# Shaping a minibinder against an ArsR-type domain

The target is a bacterial protein containing an ArsR-type helix-turn-helix domain. The site is mostly helical and brings together residues from both ends of its chain. The binder is an 81-residue miniprotein.

Target sequence: MDTLQTIKALSNESRFKILEWLKHPEVHFDPQDHMPSKCDFQGGICVGSISEKTGLAQSVVSGYLVKLQKAGLLESHRAGQWTYYRRNEEGIQRFIEQLKEEL

Starting binder sequence: SKLLKRYKKKDLRNLLKNYPHYEYFPMDAMDDQIEKAKKSSPAEAKRLKKEKKRLKKKMKKARKEAKRLLKAKEAAGEDDN

All structures and outcomes here come from computer prediction, and none has been confirmed by experiment. Mutations are always in the binder, and each design is built from and compared with the best design so far.

## Binder helix 3 and the target's C-terminus

What does M59Y do in helix 3? It is predicted to bind more weakly than the starting design. Binder Met59 only grazes target Leu103, whereas tyrosine rests against Leu99 and Leu103. Binder Ala62 also reaches Leu103, but binder Leu55 loses target Lys100. The bulkier ring may disturb how the helix sits.

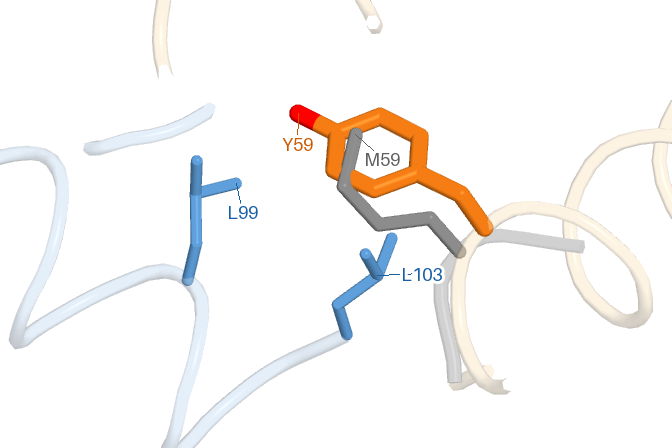
M59Y beside target Leu99 and Leu103, with the old side chain gray, the new one orange and target residues blue, as in all close-ups. Dashes in these pictures mark polar contacts in a single prediction; the discussion ignores those that don't recur across predictions.

## Binder helix 2 and the target's N-terminal region

How does N14D fare early in helix 2? Predicted affinity is essentially unchanged, and the mutation is not kept. Binder Asn14 brushes target Lys8 and Ser11, and aspartate brushes only Ser11, forming no salt bridge with the lysine. Elsewhere, binder Tyr7 gains target Ile7, while binder Glu51 loses its salt bridge to target Lys100.

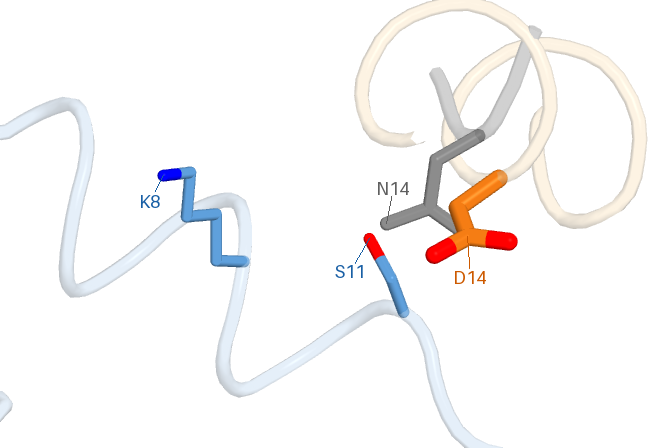
N14D with target Lys8 and Ser11.

What happens when D11E and Y22L are combined? The calculation disfavors the pair. Binder residue 11 trades its salt bridge with target Lys8 for packing on Leu4, and binder residue 22 moves from target Ile7 to Leu10. The binder shifts, gaining some packing but losing hydrogen bonds to target Glu13 and Glu102. Either the longer acid or the loss of the ring could be responsible.

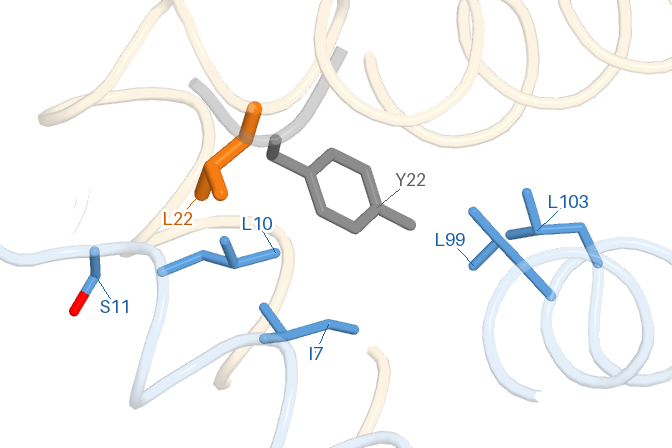
Y22L with target Ile7, Leu10, Ser11, Leu99 and Leu103.

What is the effect of F25P, further along the helix? Predicted affinity decreases sharply. Binder Phe25 lies among target Leu10, Leu19, Leu73, Ile92 and Phe95, and proline reaches only Leu19. Hydrogen bonds to target Glu13 and Glu102 also disappear. The small ring probably leaves this hydrophobic pocket underfilled, and proline, lacking a backbone NH, may distort the helix too.

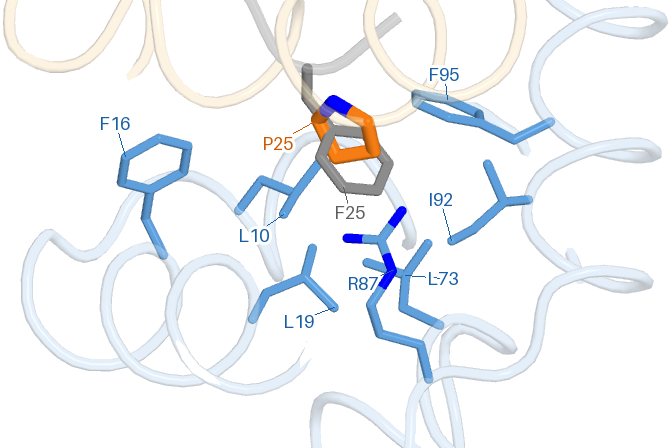
F25P with target Leu10, Phe16, Leu19, Leu73, Arg87, Ile92 and Phe95.

How does the design with Y7Q and Y22K compare? It scores far below the best design so far. Binder Tyr7, in a loop, originally lies against target Leu4, and binder Tyr22 against target Ile7. The variant has no reliably predicted binding position, so its contacts cannot be read. Polar or charged groups plausibly suit these greasy surfaces poorly, but the mutations cannot be judged separately.

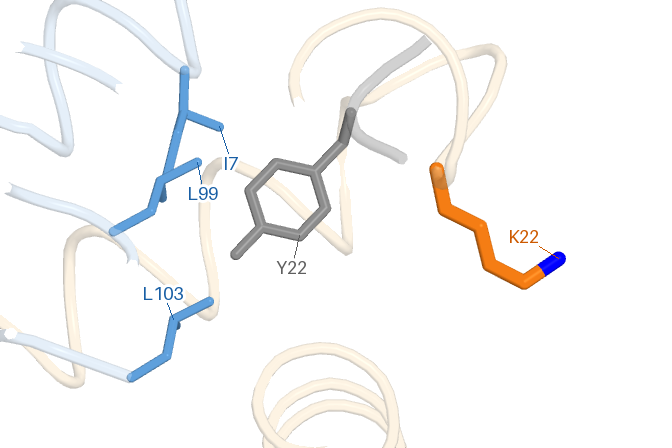
Y22K, laid onto the earlier design's pose, with target Ile7, Leu99 and Leu103.

What about N14G, which removes a side chain altogether? The calculation is about indifferent, and asparagine stays. Glycine retains the faint contact with target Ser11 and drops the one with Lys8. As the aspartate also suggested, this binder position seems to contribute little.

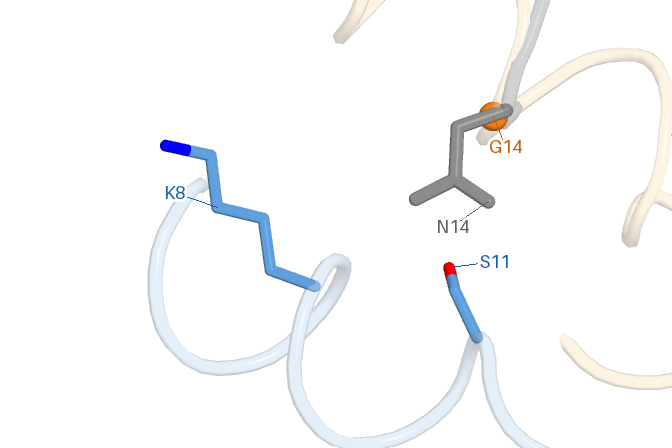
N14G with target Lys8 and Ser11.

## The binder's N-terminal segment and its neighbors

What does L3F do in helix 1? It scores about level with the best design so far and is not kept. Binder Leu3 hardly reaches target Glu102, while phenylalanine spreads across Thr3, Ile7, Glu102 and Leu103. The contacts do not explain why this extra packing brings no gain.

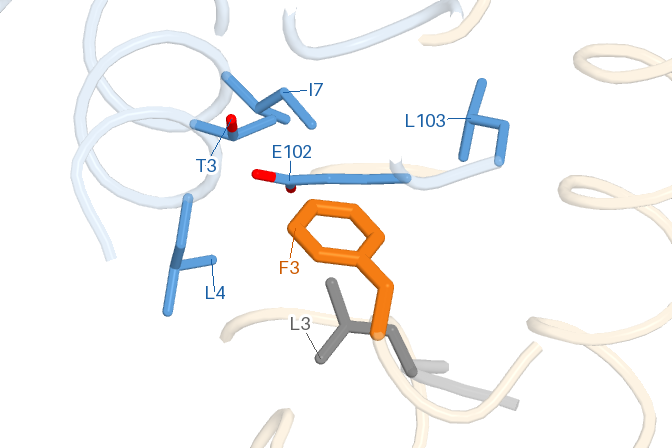
L3F with target Thr3, Leu4, Ile7, Glu102 and Leu103.

How does S1K fare at the tip of the chain? The mutation is computed to be unfavorable. Binder Ser1 hydrogen bonds to the backbone of target Glu102 and sits against Leu103. Lysine bonds to Glu102 through its own backbone, forms no salt bridge and loses Leu103. A small residue may fit this spot more easily.

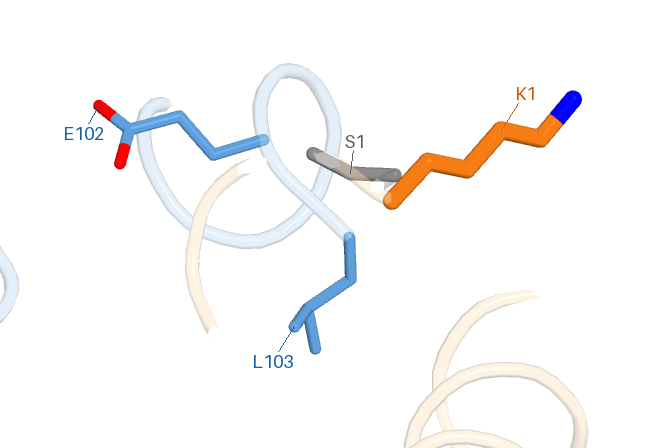
S1K with target Glu102 and Leu103.

What follows from pairing Y7F in the loop with H21N in helix 2? This design is predicted to bind more tightly and becomes the best design so far. Binder Phe7 keeps tyrosine's contact with target Leu4 and adds Ile7. Binder Asn21 gives up histidine's packing on target Glu13 but preserves the hydrogen bond to it and the contact with Phe16.

Binder Leu3 also gains target Leu4, and binder Phe25 gains target Phe16. A ring without a hydroxyl may suit the aliphatic patch, and a compact amide may leave neighbors room to settle, but neither mutation can be credited alone. Both are carried forward.

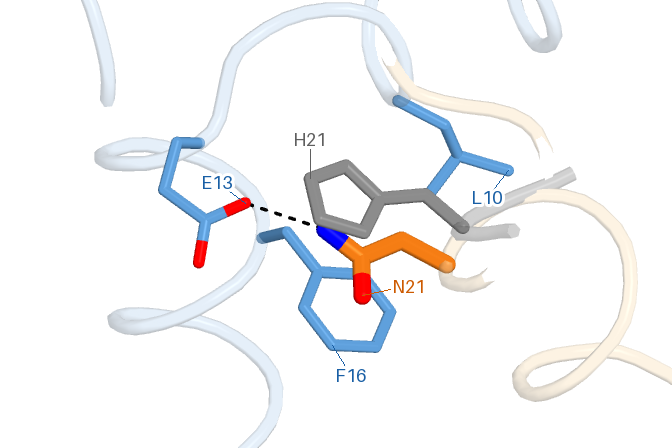
H21N with target Leu10, Glu13 and Phe16.

## Binder helix 2 across the center of the site

What do N21S and A29L do together? The calculation strongly disfavors them. Binder Ser21 still touches target Phe16 but makes no hydrogen bond to Glu13. Binder Leu29 adds target Ile92 to the Ile96 contact that alanine makes. Meanwhile, binder Asn18, Tyr24 and Phe25 lose contacts with target Ser11, Phe16 and Leu73, respectively. Serine may be too short, leucine may wedge the helix away, or both.

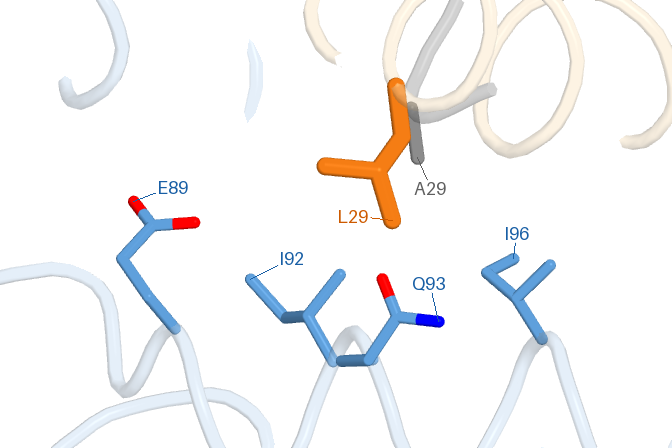
A29L with target Glu89, Ile92, Gln93 and Ile96.

What is the effect of Y22F, which removes a hydroxyl? Predicted affinity increases, and this becomes the best design so far, with Y7F and H21N retained. Binder Tyr22 lies against target Ile7, while phenylalanine contacts both Ile7 and Leu99. A polar hydroxyl is costly to bury without a partner, so the plain ring probably fits better between these hydrocarbon side chains. The unfavorable designs with leucine or lysine here are consistent with a preference for a nonpolar ring, though each carries another mutation.

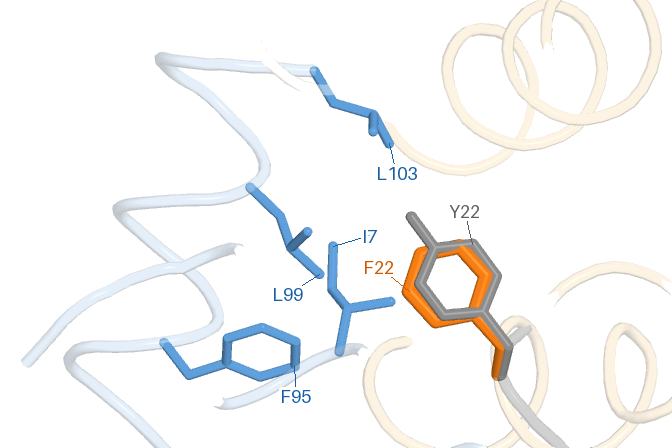
Y22F with target Ile7, Phe95, Leu99 and Leu103.

How does N18T compare? Predicted affinity hardly moves, and Asn18 stays. The binder's asparagine touches target Ser11 and hydrogen bonds to its backbone. Threonine loses that bond but lies along Ser11, Asn12 and Glu13, and binder Leu15 gains target Ile7. The broader packing may offset the missing bond.

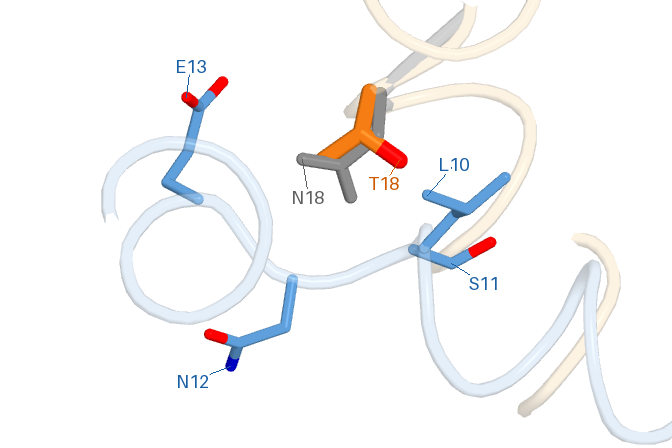
N18T with target Leu10, Ser11, Asn12 and Glu13.

What does N14D do in this newer background? It again scores about the same and is left out. Asparagine and aspartate both merely skim target Ser11, so the added charge appears to have no partner.

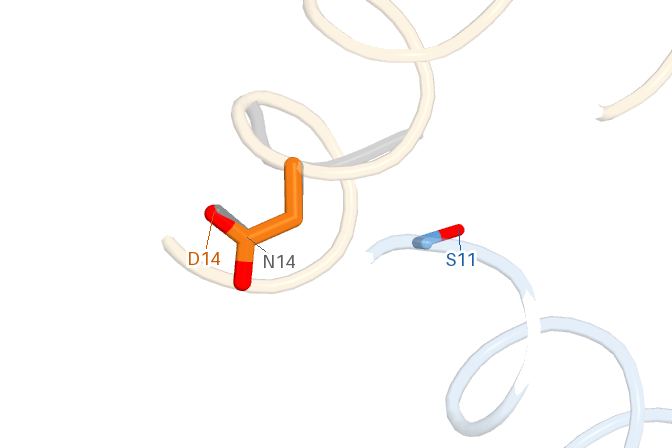
N14D with target Ser11.

What happens when N21S is paired with F25Y? This design is predicted to bind much more weakly. Binder Ser21 again keeps target Phe16 and loses the hydrogen bond to Glu13, although binder Asn18 gains one to the Glu13 backbone. Binder Tyr25 remains in the pocket, exchanging target Leu73 for Leu19, and its hydroxyl may be unwelcome there. Both designs containing N21S score far lower, which casts suspicion on serine without isolating its effect.

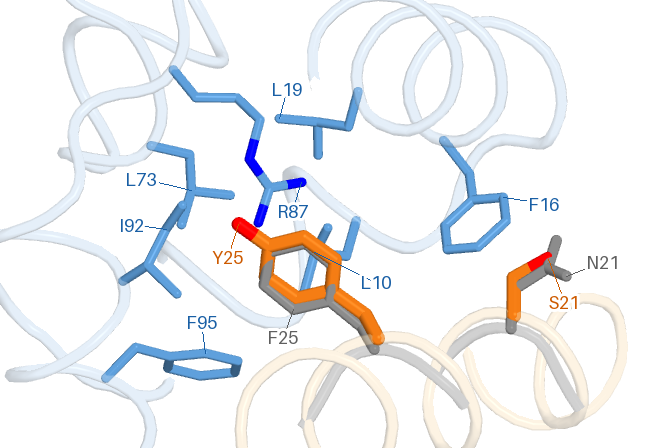
F25Y and N21S with target Leu10, Phe16, Leu19, Leu73, Arg87, Ile92 and Phe95.

## Contacts with the two ends of the target

How do R6S and F7S fare, where helix 1 meets the loop? The pair is computed to be roughly neutral and is not kept. Binder Arg6 forms a salt bridge with target Asp2 and touches Leu4, while Ser6 has no stable contact. Binder Phe7 covers target Leu4 and Ile7, while Ser7 only grazes Leu4. Binder Ser1 also swaps its bond to target Glu102 for packing on Leu103, which binder Met59 loses.

The contacts do not explain why these losses cost so little. Tolerance of serine at position 7 does hint that Y22K was the larger problem in the earlier Y7Q and Y22K pair.

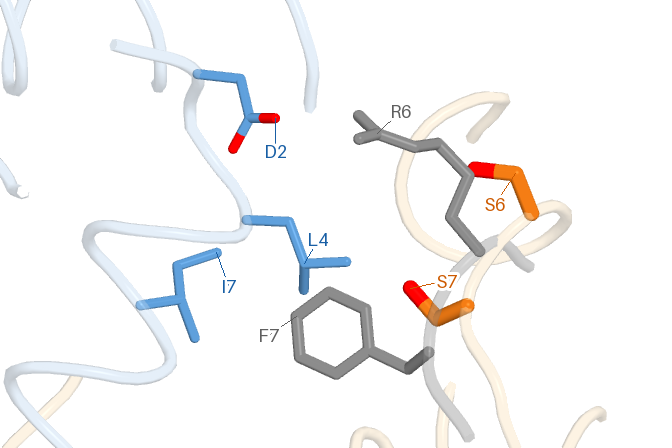
F7S and R6S with target Asp2, Leu4 and Ile7.

What does L55M do in helix 3? It makes no clear difference to predicted affinity, so leucine remains. Both side chains rest on target Leu99 and Lys100, although binder Met30 loses Lys100 in the variant. Their similar size and hydrophobicity probably let them do the same job.

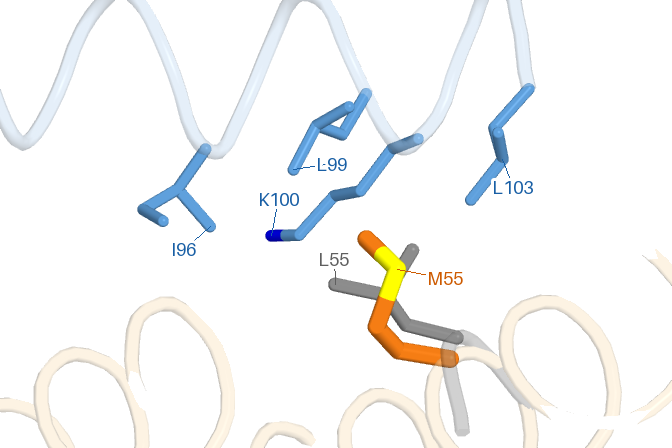
L55M with target Ile96, Leu99, Lys100 and Leu103.

What comes of P26V in helix 2 with K58V in helix 3? The design scores on a par with the best design so far, and neither mutation is kept. Binder Val26 adds target Ile96 to proline's contact with Leu99. Binder Val58 touches target Leu103, replacing lysine's hydrogen bond to the Lys100 backbone.

Binder Phe22 gains target Leu10 and Phe95, and the hydrogen bond to target Glu13 passes from binder Asn21 to Asn18, which binds its backbone. Binder Phe25 loses target Phe16, and binder Leu55 loses target Leu99. These gains and losses may cancel.

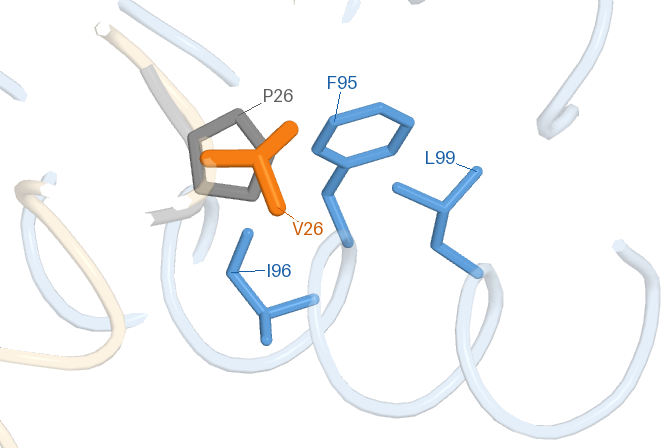
P26V with target Phe95, Ile96 and Leu99.

## What the target wants from a binder

The best design overall carries Y7F, H21N and Y22F. It scores far above the starting design, and its interface is predicted with confidence.

Final binder sequence: SKLLKRFKKKDLRNLLKNYPNFEYFPMDAMDDQIEKAKKSSPAEAKRLKKEKKRLKKKMKKARKEAKRLLKAKEAAGEDDN

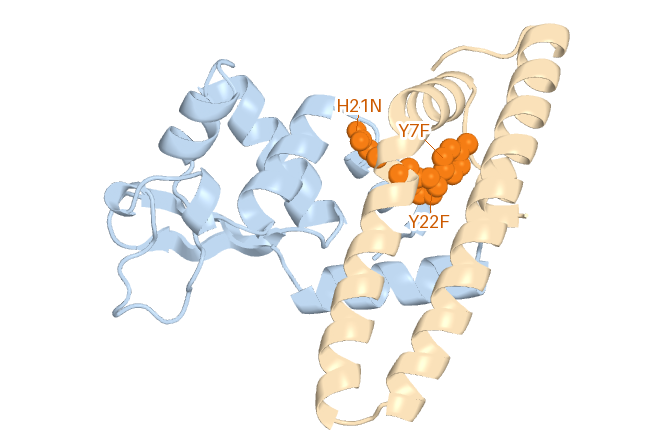
The whole final complex, with the target pale blue, the binder pale orange and side chains that differ from the start shown as orange spheres.

The predictions favor a nonpolar aromatic core on binder helix 2. Phe25 occupies the pocket formed by target Leu10, Phe16, Leu73, Ile92 and Phe95. Phe22 spans target Ile7 and Leu99, and its advantage over tyrosine is the only gain traceable to a single mutation. Beside this core, the favored design has Asn21, whose amide reaches target Glu13, and a small Ala29 against target Ile96.

Around the core, it retains salt bridges from binder Asp11 to target Lys8 and from binder Asp28 and Asp32 to target Lys23, though none is probed by a single mutation. Serine is favored over lysine at binder position 1, and methionine over tyrosine at 59. Position 55 accepts leucine or methionine, and positions 3, 6, 7, 14, 18, 26 and 58 tolerate at least some change.

The calculation argues against proline at binder position 25. With less certainty, because they appear only in pairs, it also warns against glutamate at 11, serine at 21, leucine or lysine at 22, tyrosine at 25 and leucine at 29. Extra contacts alone do not reliably raise predicted affinity. The predictions favor nonpolar rings on the target's hydrophobic center, with polar groups placed where they find partners.